Student: The target is Cse2/CasB, a bacterial type I-E CRISPR-associated protein: MSENYGLQEHGLQGADGTALRRWHTSLDEQRGMRAQLRRVDKPEEVLMTEAFAHFLQRVPASWRTEQQLMASALVAAILPWVKTDDVGRSFASQLKGHEERPLMSEMRFKQLLKSRTPEEFYRRLLRAVRLLDGKVNLLSLTADILQWYREFYQGPERNPVNRLAVKWARDYYAA

The starting binder is a nanobody, numbered sequentially along its chain: QVQLQESGGGLVQPGGSLRLSCAASGTIVGSTIMGWYRQAPGKERELVASIVPAGTAFYAESVEGRFTISRDNVKNTLYLQMNSLKPEDTAMYYCRDWIRKSWGQGTQVTVSS

Predicted complex (target, then binder):
């Protein structure tokens, strides 16, 4: 029932995924850093924290570039709210859930899809993670955040089937 | 309005040292991510070093161990200490505020072989 119709959601792969998981696991033992990241009201506020410097030291160099900085800030601001790495389904599929009535209502899902700024996306995505009680496919969510920011900064993917909104709608409405 | 002014470039022999400065106004160097870039003739501008507000620094492999980025929050000035200079370090050097998307005018470093 969680199978993605059409396109397979690909979470972070290889070294990037390994580095991210290690950093996220480290927050269990570094509760002060987790709390620092959770206290921000806007994703850019993480830039001022030691917790974000700690994050940047643990991710690959490609995440520390000027082009990736704000996407990295979004990741660092959201992922501290993930409590359990639930790898069975894509993030958008998790928002539908397993039952006839979706966990996230269709109205709220459409609002999340239509986020126009990183601040709007951050607030709506945080509510979605909380709706799931922090039980989230860590690597799927991360890949989606990175794609959202890329589309915000550079415009939508050239091939429409690869656009985040299309991939998410497919996952949410499938099954 | 952000203004960044580099200084401290010059002509130096291989193995020598230089300290570049970037005086900033309209931004606070400790409250943003600052970078040093360089551009050699015929090449693209490349990142050399960056420093985040918490003070952690990152370096290109070609300069690691030889260059040090730092800042003085009282003077609102970014620095690049360049030691063990090589002819390959010859370039125009620029500072940049990553959040405000600002560049300085650059300062020339020439390392004669």
């Amino acid at each position: 029932m969680s199978e993605n119709y059409g396109l397979q959601e690909h979470g972070l792969q290889g070294a990037d995924g390994t580095a991210l998981r290690r950093w996220h696991t480290s927050l269990d033992e570094q509760r002060g850093m987790r709390a620092q990241l959770r206290r921000v009201d806007k994703p850019e506020e993480v830039l001022m924290t030691e917790a974000f410097a700690h994050f940047l030291q643990r991710v690959p160099a490609s995440w520390r570039t000027e082009q990736q900085l704000m996407a990295s800030a979004l990741v660092a601001a959201i992922l501290p709210w993930v409590k359990t790495d639930d790898v069975g389904r894509s993030f958008a599929s998790q928002l539908k859930g397993h039952e006839e009535r979706p966990l996230m209502s269709e109205m709220r899902f459409k609002q999340l899809l239509k986020s126009r700024t990183p601040e709007e996306f951050y607030r709506r995505l945080l509510r979605a993670v909380r709706l799931l009680d922090g039980k989230v496919n860590l690597l799927s969510l991360t890949a989606d955040i990175l794609q959202w920011y890329r589309e915000f900064y550079q415009g939508p993917e050239r091939n429409p089937v690869n656009r985040l909104a299309v991939k998410w709608a497919r996952d949410y409405y499938a099954a | 309005q952000v203004q960044l002014q580099e200084s401290g470039g010059g002509l130096v022999q291989p193995g020598g040292s230089l300290r570049l400065s970037c005086a900033a106004s309209g931004t606070i160097v400790g409250s943003t991510i600052m970078g040093w870039y360089r551009q050699a003739p015929g090449k693209e501008r490349e990142l050399v070093a960056s420093i985040v507000p918490a003070g952690t620094a990152f370096y290109a492999e070609s300069v690691e161990g030889r260059f040090t980025i730092s800042r003085d929050n009282v003077k609102n000035t970014l620095y690049l200490q360049m030691n063990s200079l090589k002819p390959e370090d010859t370039a125009m050097y620029y500072c940049r505020d990553w959040i405000r998307k600002s560049w300085g005018q650059g300062t020339q470093v020439t390392v004669s072989s």

Where does it sit?

Tutor: On a mostly helical surface that includes the target's nonpolar L47, M48, L56 and L69, polar Q57, and charged R64 and E66. All structures and outcomes here are computed rather than measured.

Student: The first trial changes G to F at position 30 in CDR1 and A to V at position 54 in CDR2. Is this a gain-of-binding variant?

Tutor: Yes, it is predicted to gain binding. A54 only grazes the target's T49, E50 and A53, whereas V54 packs against T49 and E50. G30 brushes the target's M48, and F30 finds no consistent partner. Valine's added bulk may help, but neither mutation is tested alone. Both enter the baseline, the best design so far.

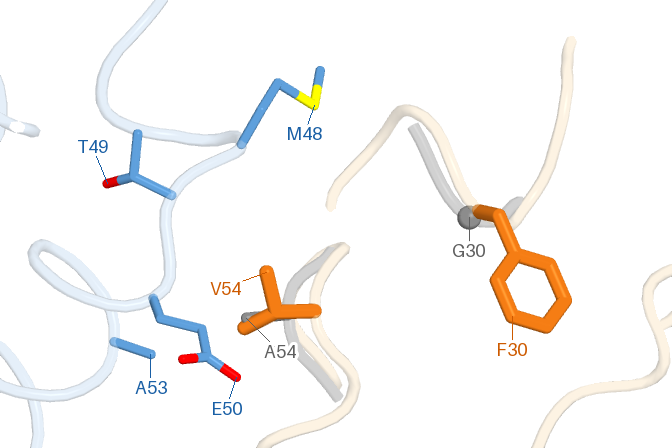
G30F and A54V near the target's M48, T49, E50 and A53, with old side chains gray, new ones orange and target residues blue. Throughout, dashed lines are the polar contacts of just the one model drawn; the discussion ignores those that don't recur across predictions.

Student: Is W to M at position 98, in CDR3, likely to gain or lose affinity?

Tutor: Likely to lose a great deal. W98 lies against the target's R64, T65 and E66, and the methionine variant has no reliable placement. A flexible chain probably cannot replace that broad ring.

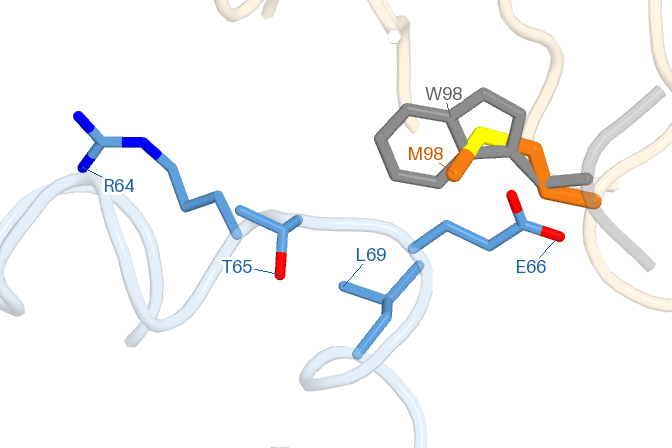
W98M beside the target's R64, T65, E66 and L69.

Student: Does K to R at position 101, in CDR3, hurt or help?

Tutor: Neither, by the prediction. Lysine skims the target's Y153, and arginine skims Y153 and E66. Both are positive and peripheral, which may explain the indifference. K101 stays.

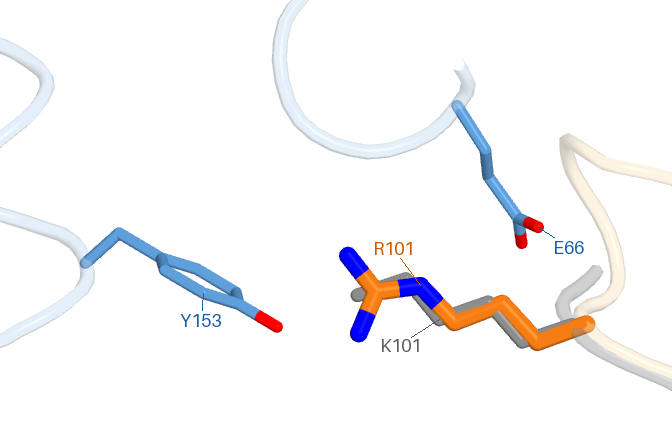
K101R near the target's E66 and Y153.

Student: Is R to T at position 96, in CDR3, enhancing, neutral or detrimental?

Tutor: Strongly detrimental to predicted affinity. R96 packs against the target's E66 and forms a salt bridge with it. Short, uncharged threonine cannot make that bridge, and the variant's placement is uncertain.

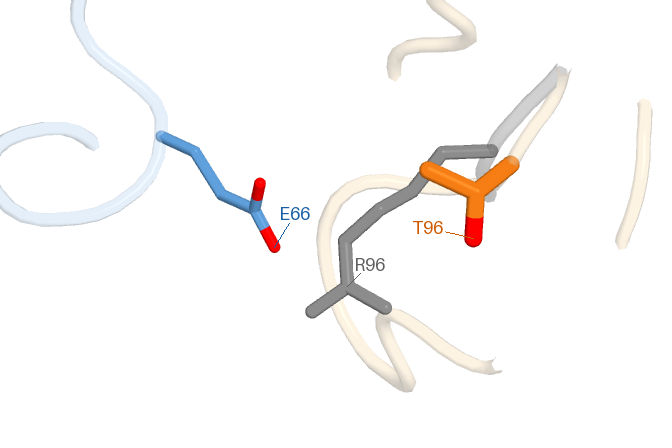
R96T laid onto the earlier design's pose, beside the target's E66.

Student: With S to R at position 31, in CDR1, does the nanobody bind more tightly than the baseline?

Tutor: Yes, more tightly in the prediction. Both residues make only glancing contact with the target's M48, so the contacts don't explain it. R31 is carried forward.

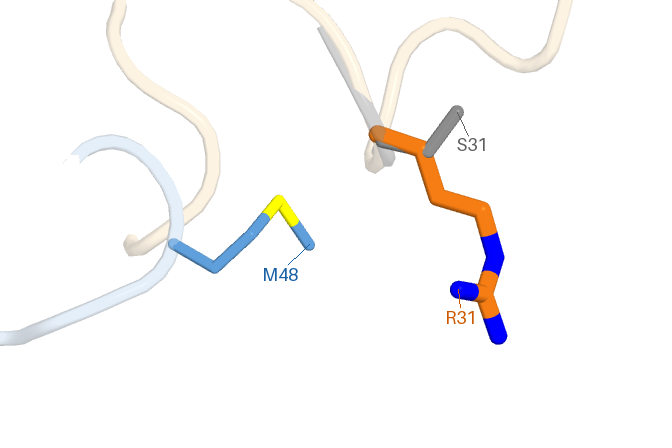
S31R near the target's M48.

Student: Does W to D at position 98 count as a gain of binding?

Tutor: No, a large loss is predicted. In this baseline W98 covers the target's R64, T65, E66 and L69, while the aspartate variant has no dependable pose. It presumably suffers from lost surface, and perhaps from negative charge near E66.

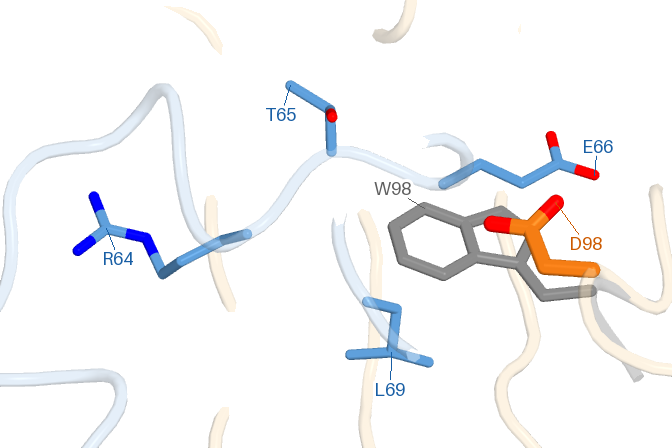
W98D laid onto the earlier design's pose, beside the target's R64, T65, E66 and L69.

Student: Should affinity rise or fall with F to L at both position 30 and position 58, in CDR2?

Tutor: It is expected to fall sharply. F30 has no stable contact, but F58 rests on the target's L56, Q57 and R64. The variant cannot be placed with confidence. Losing the ring at 58 is the likelier cause, though the mutations aren't separated.

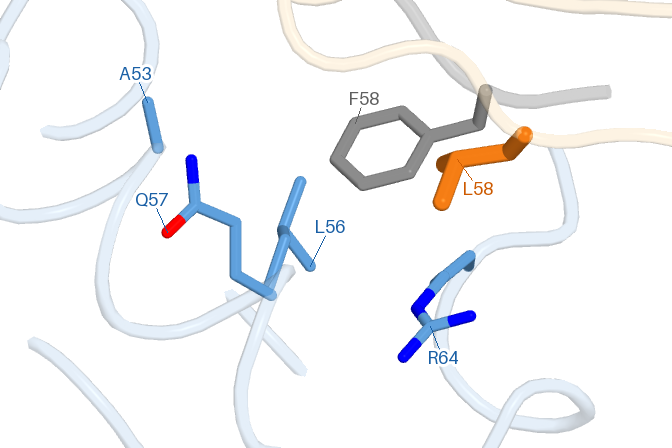
F58L beside the target's A53, L56, Q57 and R64.

Student: Do F to I at position 58 and R to L at position 96 help or hurt?

Tutor: Together they hurt predicted binding badly. They remove both the ring against the target's L56, Q57 and R64 and the charge paired with E66, and no trustworthy pose emerges. Either could be responsible.

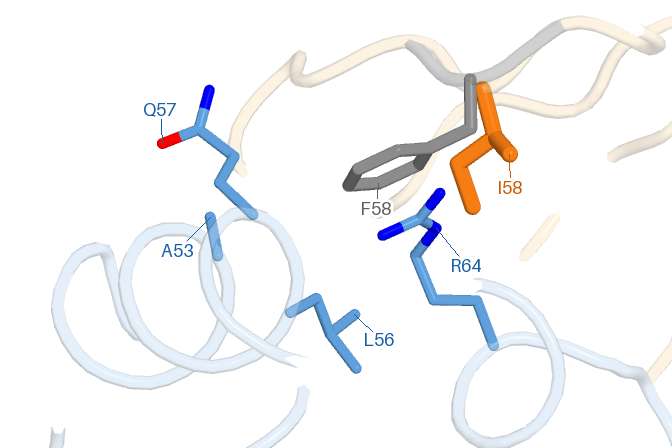
F58I laid onto the earlier design's pose, beside the target's A53, L56, Q57 and R64.

Student: How would you classify R to I at position 96?

Tutor: As highly detrimental in the model, again without a convincing pose. Isoleucine, like threonine and leucine, offers the target's E66 no charge, suggesting that the salt bridge anchors the binder.

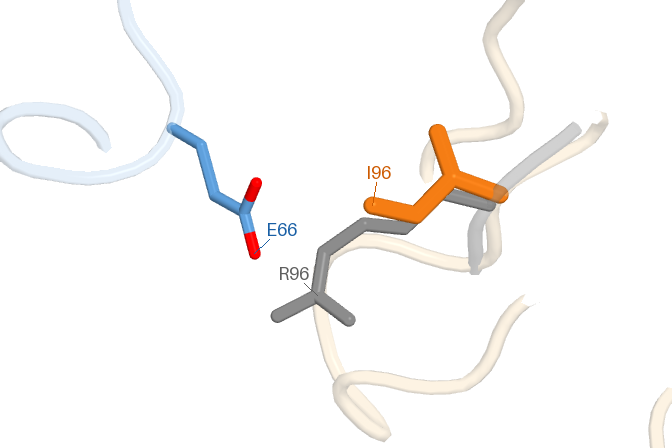
R96I laid onto the earlier design's pose, beside the target's E66.

Student: Does F to W at position 58 make binding tighter?

Tutor: No, it is predicted to be much weaker. Tryptophan still meets the target's L56, Q57 and R64, but the binder's W98 loses contact with R64. The bigger ring may disturb that shared packing.

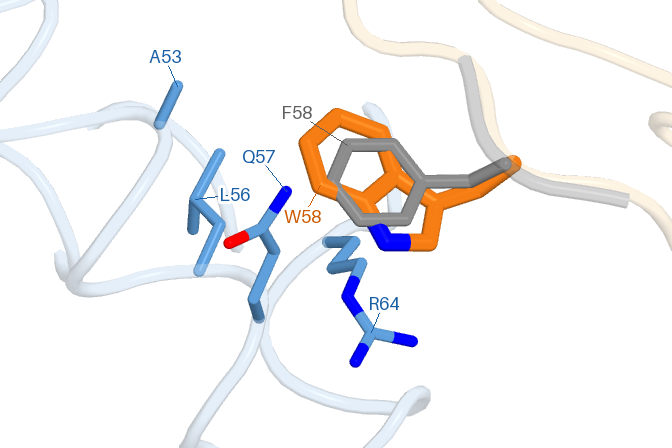
F58W beside the target's A53, L56, Q57 and R64.

Student: Is T to I at position 56, in CDR2, a gain-of-binding mutation?

Tutor: No, modelled binding drops steeply. Threonine packs on the target's Q57, and isoleucine reaches A53 as well, so the contacts don't account for the drop. Perhaps a small polar residue suits this spot better.

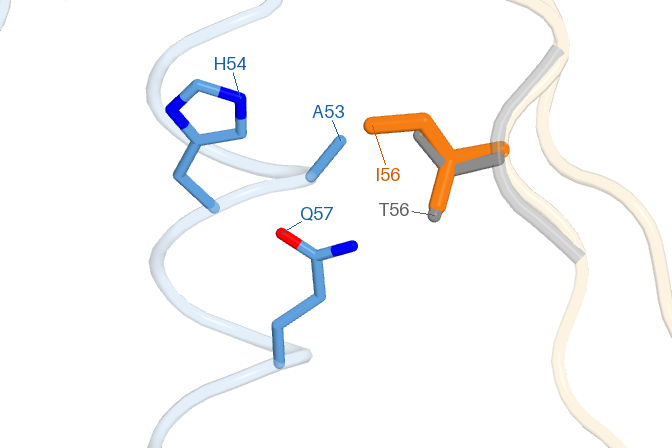
T56I near the target's A53, H54 and Q57.

Student: Would F to Y at position 58 gain or lose affinity?

Tutor: It is predicted to lose heavily. Phenylalanine's fit against the target's L56, Q57 and R64 gives way to an uncertain placement. There may be little tolerance for the added hydroxyl.

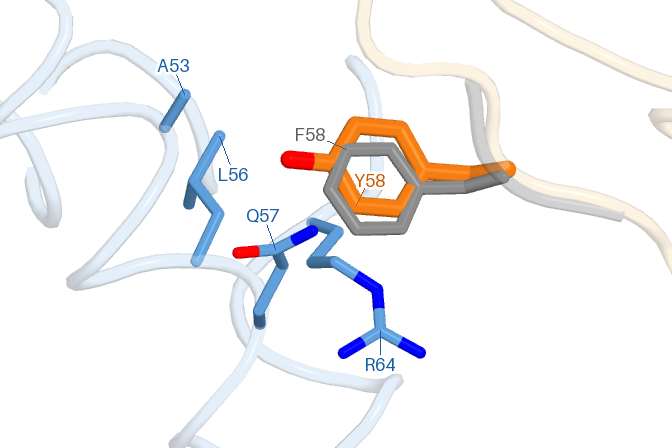
F58Y laid onto the earlier design's pose, beside the target's A53, L56, Q57 and R64.

Student: Does I to V at position 33, in CDR1, hurt or help?

Tutor: It helps predicted binding. Isoleucine touches the target's L47 and L69. Valine keeps L69, and the binder's P53 now packs on L47, so the smaller side chain may let CDR2 settle closer. V33 joins the baseline.

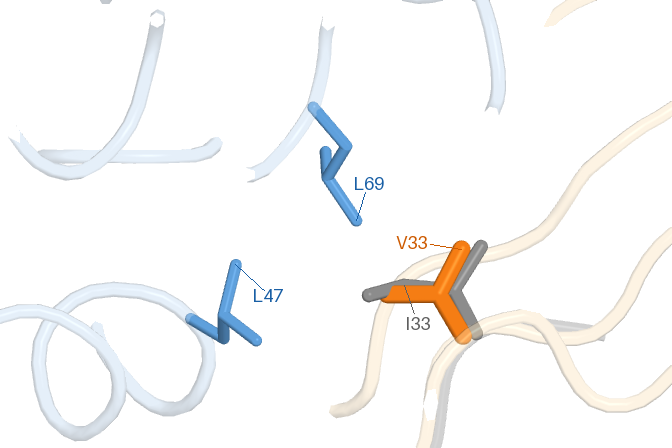
I33V beside the target's L47 and L69.

Student: Which class does W to I at position 98 fall into?

Tutor: Detrimental, with a large predicted loss. Isoleucine keeps the target's L69 but gives up R64, T65 and E66, and the binder shifts. Its V33 moves from L69 to the target's L47 and M48, and its own framework L47 meets R64. Its R31 leaves M48, and its Y37 loses a hydrogen bond to E66. The tryptophan seems to hold the whole arrangement in place.

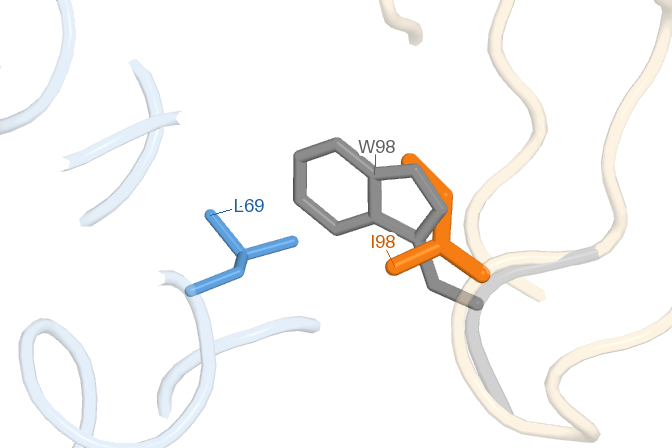
W98I near the target's L69, with the old binder laid onto the new pose.

Student: Does F to E at position 58 bind more tightly than the baseline?

Tutor: No, far less tightly, as computed. Glutamate forms a salt bridge with the target's R64 but abandons L56 and Q57. The binder's T56 also loses Q57, and W98 loses R64. Elsewhere, the binder's I99 reaches the target's M70, and its R100 pairs with the target's E44. These additions apparently cannot repay the lost packing.

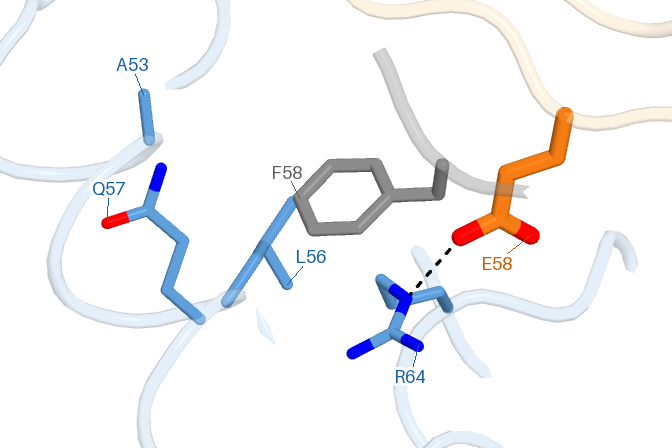
F58E beside the target's A53, L56, Q57 and R64.

Student: Does F to Y at position 58 gain binding now that the baseline has V33?

Tutor: No, the predicted loss is again large. Tyrosine hydrogen-bonds to the backbone of the target's A53 and keeps L56 and R64, but loses Q57. Accommodating the hydroxyl may pull the ring out of position.

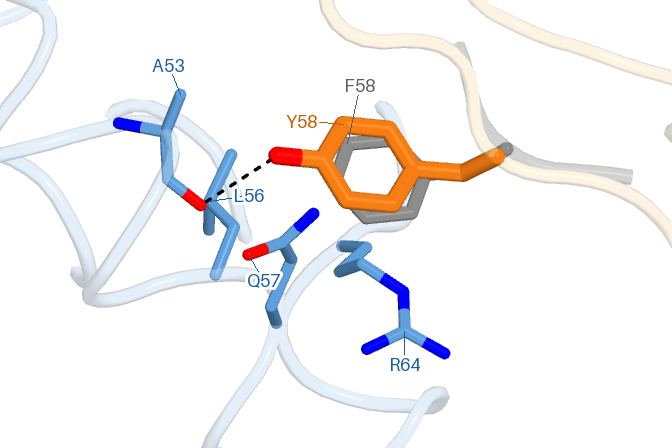
F58Y beside the target's A53, L56, Q57 and R64.

Student: Which design is best overall?

Tutor: The one with F30, R31, V33 and V54. It has a confidently modelled interface and is predicted to bind far better than the start: QVQLQESGGGLVQPGGSLRLSCAASGTIVFRTVMGWYRQAPGKERELVASIVPVGTAFYAESVEGRFTISRDNVKNTLYLQMNSLKPEDTAMYYCRDWIRKSWGQGTQVTVSS

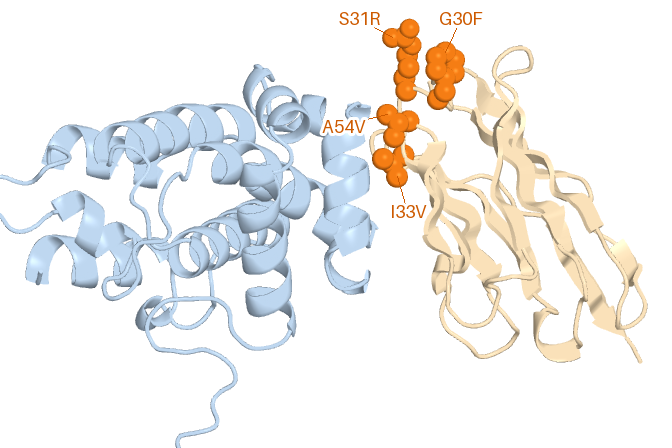
The final complex, with the target pale blue, the binder pale orange and side chains that differ from the start as orange spheres.

Student: So what does this target want from a binder?

Tutor: The predictions favor phenylalanine at 58 against the target's L56, Q57 and R64, and tryptophan at 98 across R64, T65, E66 and L69. They favor arginine at 96 pairing with E66, which the binder's Y37 also hydrogen-bonds.

Around that core, they prefer valine at 33 on L69, threonine at 56 by Q57, and arginine at 31 near M48. Valine at 54, on T49 and E50, is supported only together with F30. The binder's P53 and I99 pack on the target's L47 but are never varied, and position 101 accepts lysine or arginine.

They argue against removing the charge at 96, shrinking 98, putting isoleucine at 56, or replacing F58, even with another aromatic or a residue that gains a hydrogen bond or salt bridge.